# A nanobody against phosphoribosylamine--glycine ligase, side chain by side chain

Phosphoribosylamine--glycine ligase is an enzyme of purine biosynthesis. The target here was a bacterial sequence that may represent just one of its domains. The binding site combined hydrophobic strands and helices with a rim of loops and charged side chains, and the binder was a 126-residue nanobody.

Target sequence: MNILIIGNGGREHALAWKAAQSPLAKKVFVAPGNAGTALEHNIENVNIAVTDIPALVKFAQDNQIDLTIVGPEAPLVIGVVDAFRAAGLKFSDRQKPLLN

Starting nanobody: QVQLVESGGGSVQAGGSLRLSCAASGNIDSIRDVGWFRQAPGKEREGVAALSVSDGDTYYADSVKGRFTVSLDNAKNTVYLQMNSLKPEDTALYYCAATDVFLIGPMLLAEVYDYWGQGTQVTVSA

Folding the sequences together gives this model.
Amino acid sequence: MNILIIGNGGREHALAWKAAQSPLAKKVFVAPGNAGTALEHNIENVNIAVTDIPALVKFAQDNQIDLTIVGPEAPLVIGVVDAFRAAGLKFSDRQKPLLN
Amino acid sequence: QVQLVESGGGSVQAGGSLRLSCAASGNIDSIRDVGWFRQAPGKEREGVAALSVSDGDTYYADSVKGRFTVSLDNAKNTVYLQMNSLKPEDTALYYCAATDVFLIGPMLLAEVYDYWGQGTQVTVSA
């Protein structure tokens, strides 16, 4: 699977490094990443700000991103999840709605 | 610190059912996703089912779709895995895992889960 990590901190670096070790991982991208992630051979930094939701969506579509990991709260607050769903980037295998 | 304790494992004949429980305690307010993973002897650990705590979204491995159901009881801080139509291939050690990062897409990448239970054995005989 192709993986996008949204963030620029040490936590996102650790997540990207762990994700890149998975046998399921094909390509691992970090947007925007940091100097530490830039040094990792199997991780690619992408010059997109964590709050640039339209650019993040376009990147995910163009690169066939299967899994997106959201580190910081800022993109969550401004609706990155809803934007990815509207673009068809999250498949939910929902069963019937839960009854009370 | 989050603690996870699995229960409900056991032995069952093919076609039978089991319900696994994962009780969470500690700083559980930070948990965003809970997943069930399994490992059979001589095989790699694989994702089985996952649930988003915030929106109730679920994801299932293709090998278990239609047979397994993951659910959450918020009042008990417990995630369940209902396993129906069990097959010998489902024999494995089943782990509950939790993460505090938000995942969009397949929630079955074990490497992004930080908290793990000790596992509960499920054995399905022919």

Residues are numbered sequentially along each chain, without an antibody numbering scheme. All structures and binding effects here were computed, and however believable they look, none was measured.

In the starting model, the nanobody's CDR3 ran alongside the target strand spanning Leu67 to Val70, sharing backbone hydrogen bonds with it. CDR2 faced the target's Arg85, Lys90 and Arg94. Each mutant was built on the current lead, meaning the best design so far, and compared with it.

## The flanks of CDR3, and CDR1

The first change, D100S, was predicted to be neutral. The nanobody's Asp100 had formed a salt bridge and a backbone hydrogen bond with the target's Arg11, whereas serine only grazed that residue. The charge pair apparently added little on balance, perhaps because water competes well for such groups. The starting design remained the current lead.

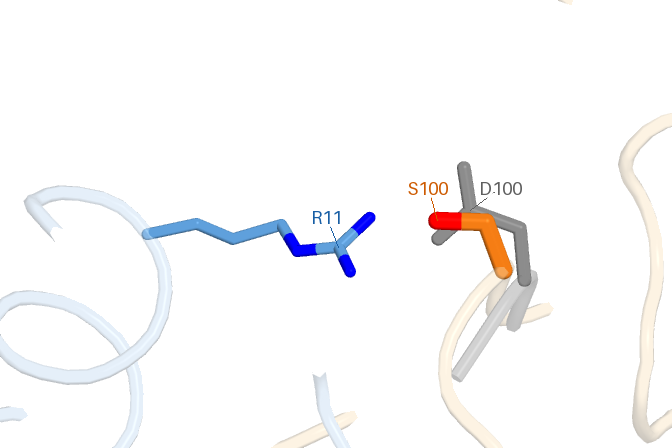
D100S beside the target's Arg11, with the old side chain gray, the new one orange and target residues blue. Dashes in these pictures mark polar contacts in a single prediction; the text goes by what most predictions agree on, which may be fewer bonds.

With P106K + L109I, predicted affinity rose. Pro106 had rested against the target's Asp66 and Leu67. Lysine formed a salt bridge and a backbone hydrogen bond with Asp66, and also reached Phe91. Unlike proline, it offers both a positive charge and a backbone NH. At position 109, isoleucine kept the target's Leu67 but traded Ala19 and Leu24 for Met1 and Ser22. The changes arrived together, so neither could take sole credit, and both went into the current lead.

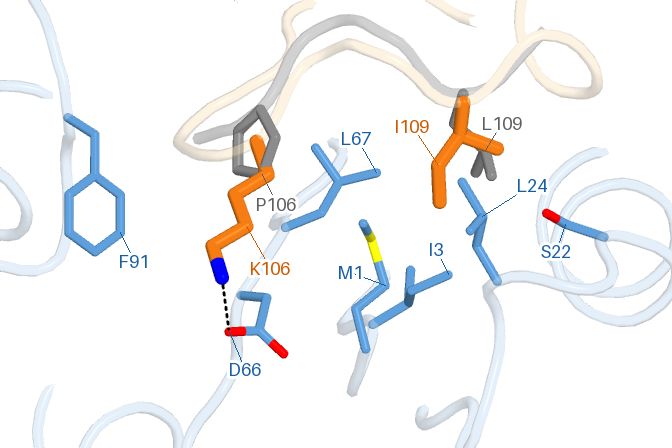
P106K + L109I among the target's Met1, Ser22, Leu24, Asp66, Leu67 and Phe91.

I28T, in CDR1, was predicted to be deleterious and was dropped. Neither side chain made lasting contact with the target. Elsewhere, the nanobody's Arg32 lost its salt bridge to the target's Glu73, and Asp55 lost its own to Lys90. Ile28 may help support the loops, but direct contacts did not explain the result.

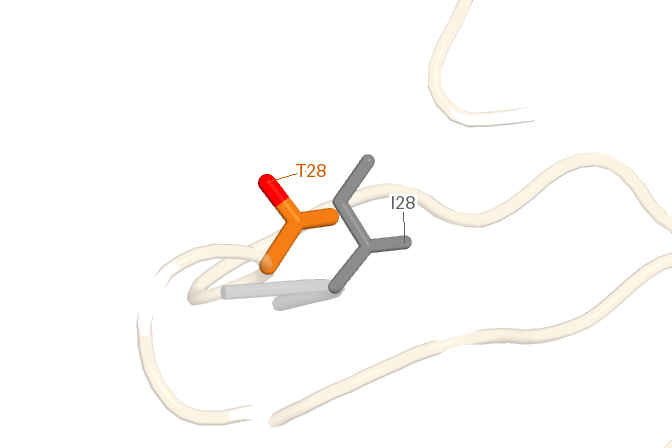
I28T, with no target residue near enough to be drawn.

## The middle of CDR3

Computed binding went down sharply with G105P. Glycine had only brushed the target's Asp66, Leu89, Lys90 and Phe91, and proline made similarly faint contact with Asp66 and Leu67. Meanwhile, the nanobody's Asp55 and Asp57 both lost their salt bridges to Lys90. Glycine fits tight spaces and adopts backbone angles that other residues resist, so replacing it may have disturbed how the nanobody sat. Gly105 stayed.

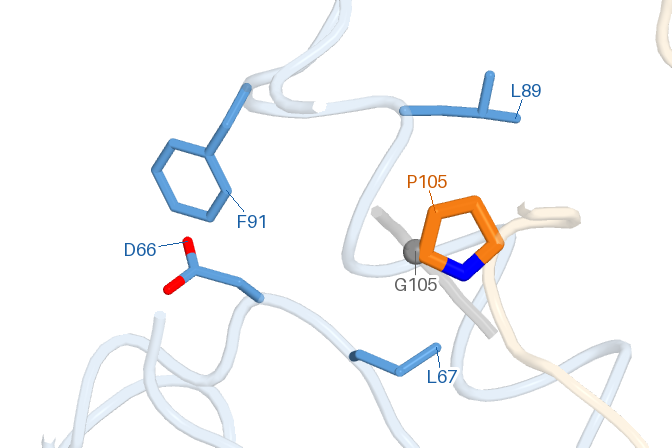
G105P near the target's Asp66, Leu67, Leu89 and Phe91.

The I104W mutant had lower predicted affinity and was set aside. Ile104 had nestled among the target's Val70, Val81, Phe84 and Lys90. Tryptophan kept the backbone hydrogen bond to Thr68 and still met Val81 and Phe84, but exchanged Val70 and Lys90 for Arg85 and Arg94. The CDR2 salt bridges to Lys90 disappeared as well. The large ring probably fitted this hollow less well than a compact aliphatic group.

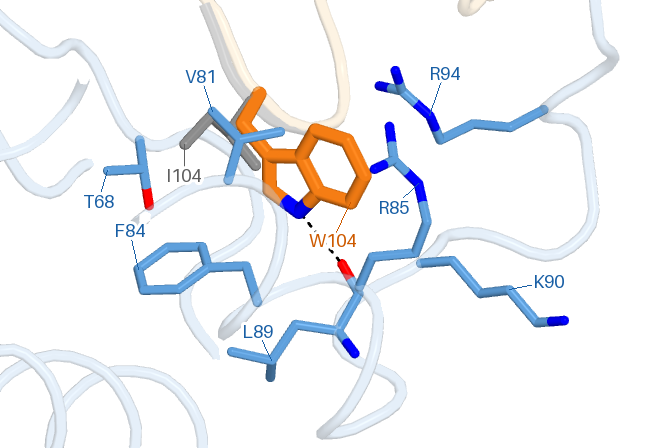
I104W with the target's Thr68, Val81, Phe84, Arg85, Lys90 and Arg94.

For F102V, the modelled interface improved. Valine preserved the backbone hydrogen bond to the target's Val70 and the contact with Leu76, while giving up phenylalanine's reach to Val81. The salt bridge between the nanobody's Arg32 and the target's Glu73 also went. These losses do not explain a gain, though valine's preference for an extended backbone may have suited pairing with the target strand. Val102 joined the current lead.

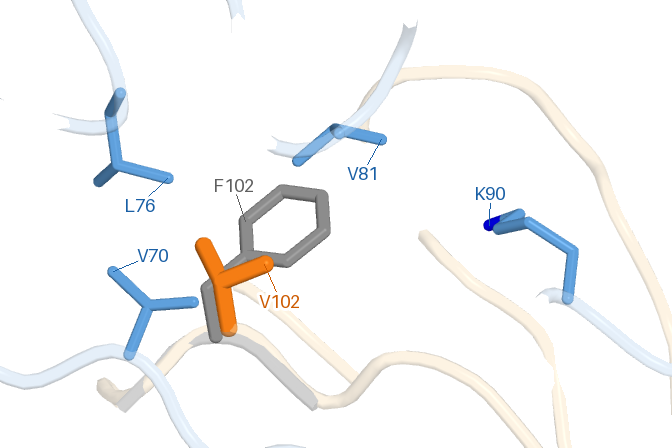
F102V next to the target's Val70, Leu76, Val81 and Lys90.

Next door, L103N was predicted to be strongly deleterious. Leucine had lain across the target's Leu67 and Ile69, but asparagine retained only Leu67. The neighboring Ile104 also lost touch with the target's Val70. A shorter, polar side chain presumably covered this greasy strand surface poorly, and Leu103 was kept.

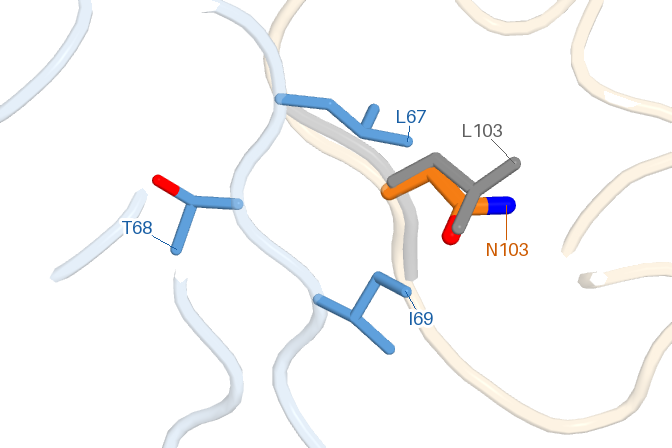
L103N over the target's Leu67, Thr68 and Ile69.

Predicted affinity fell with K106R, so lysine stayed. Arginine retained the salt bridge and backbone hydrogen bond to the target's Asp66, along with the Phe91 contact, but no longer fitted snugly against Asp66. The difference in contacts was small. It suggested that positive charge alone was not enough, and that lysine's slimmer tip might suit the space better.

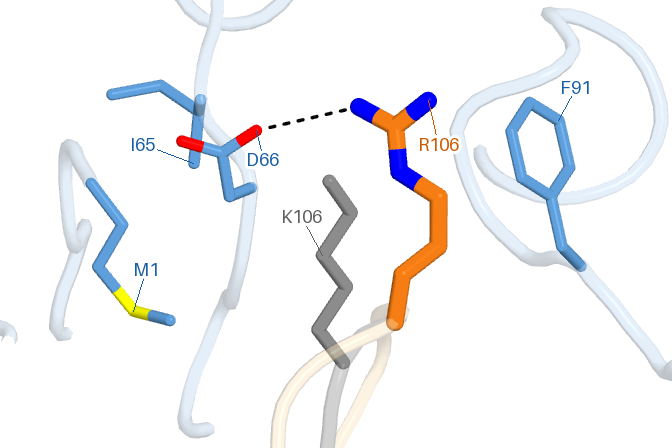
K106R amid the target's Met1, Ile65, Asp66 and Phe91.

## CDR2 and the CDR3 loop

D57E, in CDR2, lowered computed binding and was not kept. Asp57 had formed salt bridges with the target's Arg85 and Lys90 while lying against Lys90 and Ser92. Glutamate held on to Arg85 alone. The nanobody's Asp55 also lost its bridge to Lys90, and Tyr60 came away from the target's Asp93. With the charge unchanged, the extra methylene likely put the carboxylate in a less useful place.

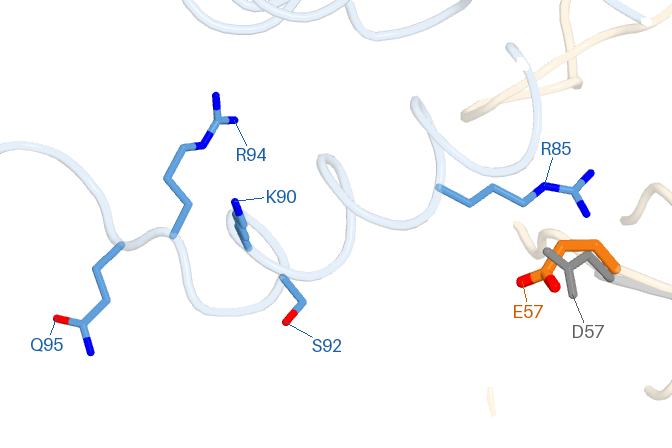
D57E facing the target's Arg85, Lys90, Ser92 and Arg94.

The modelled interface deteriorated greatly with G105T. Where glycine had made only glancing contacts, threonine hydrogen-bonded to the backbone of the target's Asp66, formed a backbone hydrogen bond with Phe91 and touched Leu67. However, the nanobody's Tyr60 and Lys65 lost their polar links to the target's Asp93, and Asp57 left Ser92. As with proline, the likely problem was a position that needed glycine's small size or flexibility, which new local bonds could not offset. Glycine was retained.

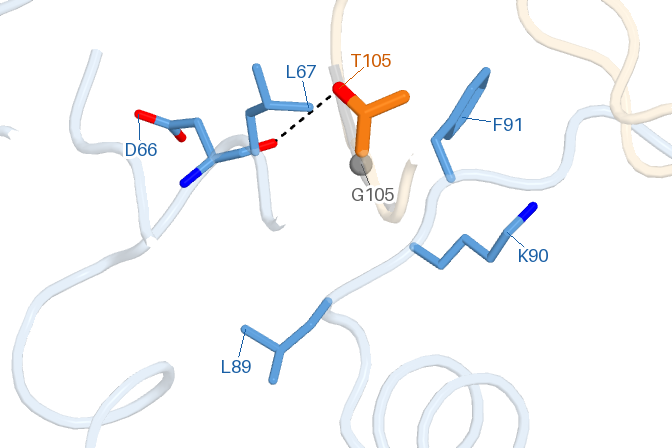
G105T between the target's Asp66, Leu67, Lys90 and Phe91.

E111T left predicted affinity essentially unchanged. Glutamate had lain against the target's Lys18 and Ser22, hydrogen-bonding to the latter. Threonine touched both, added Gln21 and hydrogen-bonded to the Lys18 backbone instead. This helix end seemed to accept either polar arrangement, and the current lead kept Glu111.

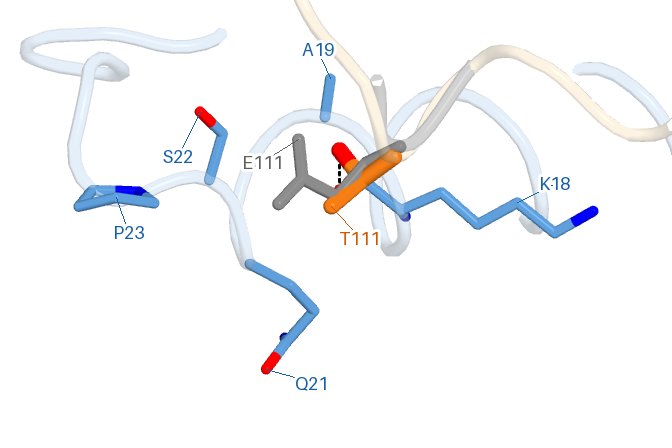
E111T alongside the target's Lys18, Gln21 and Ser22.

Back in CDR2, D57L was predicted to be deleterious and was discarded. Leucine leaned on the target's Arg85 but could form no salt bridge, and aspartate's contacts with Lys90 and Ser92 were gone. The nanobody's Asp55 and Tyr60 suffered the same losses as with glutamate. Together, the two mutants suggested that this basic patch prefers a side chain that is both short and acidic.

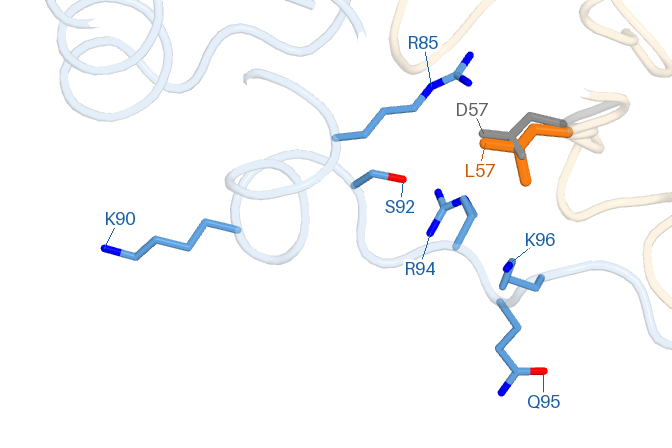
D57L by the target's Arg85, Lys90, Ser92 and Arg94.

I104S gave a far lower predicted affinity, and isoleucine stayed. Serine maintained the backbone hydrogen bond to the target's Thr68 and still touched Lys90, but lost Val70, Val81 and Phe84. The salt bridge from the nanobody's Lys106 to the target's Asp66 also broke. Serine probably left the hydrophobic hollow empty, which cost more than tryptophan's awkward fit had.

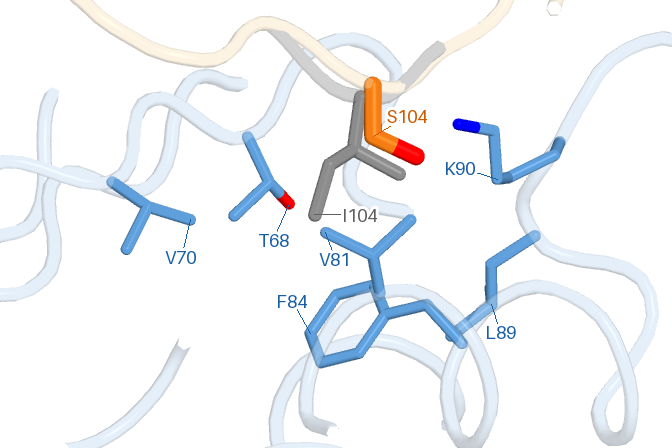
I104S with the target's Thr68, Val70, Val81, Phe84 and Lys90.

Computed binding also went down steeply for L103I, which was rejected. Like asparagine, isoleucine kept the target's Leu67 and lost Ile69. The nanobody's Lys106 lost its salt bridge to Asp66 too. Since isoleucine is as large as leucine and just as oily, shape was the likely issue: branching close to the backbone may have kept it from covering the same strand surface.

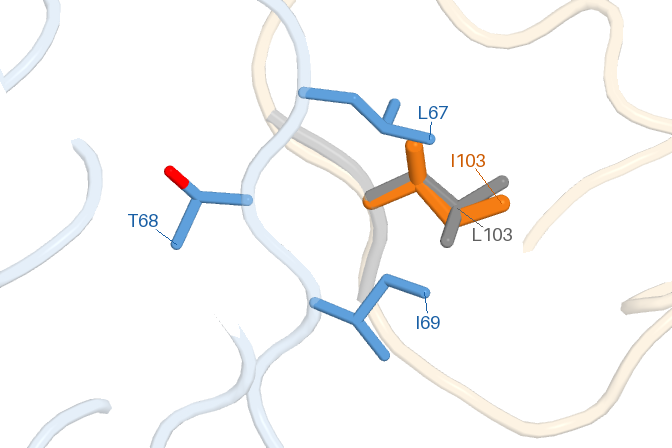
L103I against the target's Leu67, Thr68 and Ile69.

## Around the edge of the interface

G56D was predicted to be neutral. Although it sat between the nanobody's Asp55 and Asp57, neither glycine nor aspartate held a stable contact with the target. An extra negative charge apparently offered little without a partner, and the current lead was unchanged.

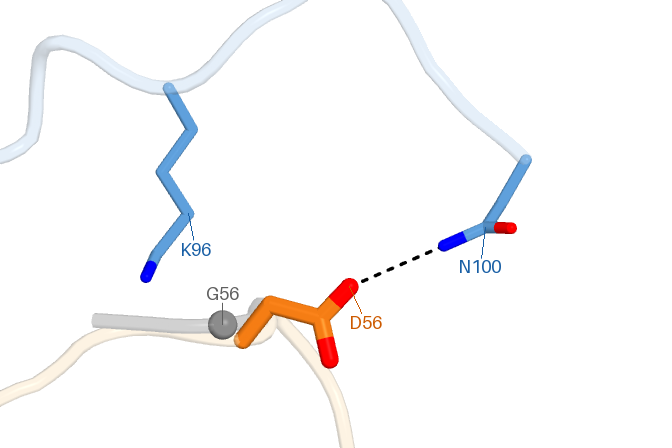
G56D with the target's Lys96 and Asn100.

The CDR1 change D33N was predicted to be beneficial. Neither residue engaged the target consistently. Elsewhere, the nanobody's Lys106 gained contact with the target's Met1, while Tyr60 lost its backbone hydrogen bond to Asp93 and Glu111 left Lys18. These shifts gave no clear explanation, though removing a charge may have helped the nanobody's loops settle. Asn33 was carried into the current lead.

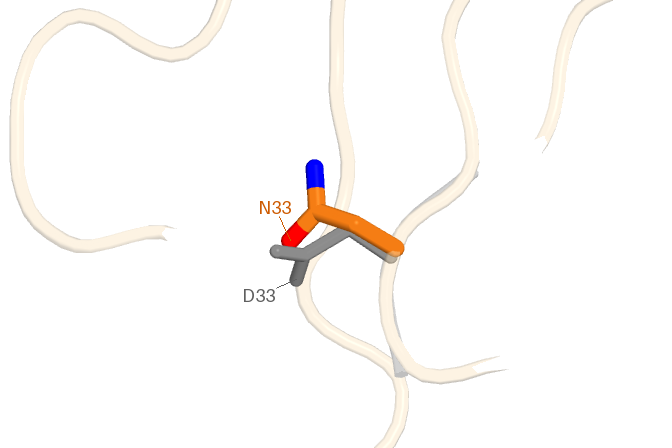
D33N, which has no target residue close enough to show.

With K106M, the modelled interface deteriorated, and the change was not adopted. Methionine kept the backbone hydrogen bond to the target's Asp66 and still touched Met1 and Asp66, but lost the salt bridge and the Phe91 contact. The nanobody's Ile109 also slipped away from the target's Met1, Ile3 and Leu24. Read alongside the arginine mutant, this suggested that both lysine's charge and its shape mattered.

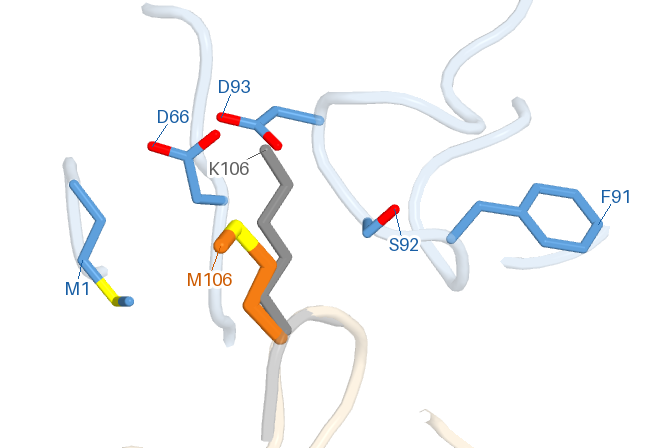
K106M near the target's Met1, Asp66 and Phe91.

## What this target wants

The best design overall was D33N + F102V + P106K + L109I. Its predicted affinity was far higher than that of the starting nanobody, and its interface was modelled with confidence.

Final nanobody: QVQLVESGGGSVQAGGSLRLSCAASGNIDSIRNVGWFRQAPGKEREGVAALSVSDGDTYYADSVKGRFTVSLDNAKNTVYLQMNSLKPEDTALYYCAATDVVLIGKMLIAEVYDYWGQGTQVTVSA

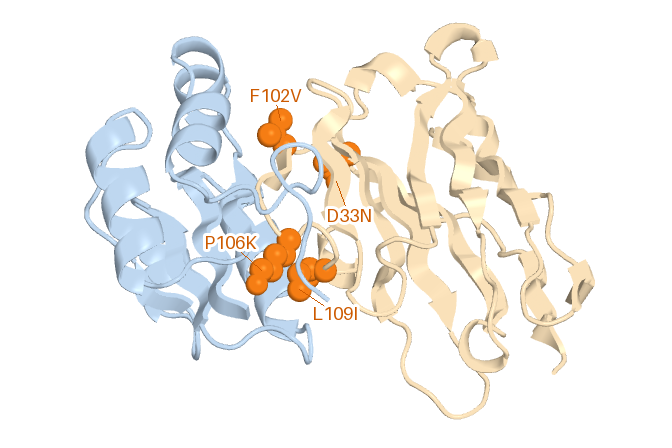
The whole final complex, with the target pale blue, the nanobody pale orange and side chains that differ from the start as orange spheres.

The predictions favor a CDR3 that pairs with the target's strand, through backbone hydrogen bonds from positions 102, 104 and 106 to Val70, Thr68 and Asp66. Along that stretch they prefer a compact valine at 102, leucine at 103 to cover Ile69, a mid-sized hydrophobic isoleucine at 104 against Val81 and Phe84, glycine at 105, and lysine at 106 to pair with Asp66. Isoleucine at 109 met a hydrophobic patch around the target's Met1 and Leu67, although its own contribution was never isolated.

In CDR2, the predictions favor a short acidic side chain at 57, working beside Asp55 against the target's Arg85 and Lys90. In CDR1 they prefer Ile28 and Asn33, for reasons that appear indirect. Positions 56, 100 and 111 each tolerated the substitution tried.

The changes to avoid, by these predictions, are replacing Gly105, altering the shape or polarity of Leu103, making position 104 tiny or bulky, and lengthening or neutralizing Asp57 or Lys106. Even conservative swaps at these positions lowered computed binding, so a side chain's geometry deserves as much attention as its chemical class.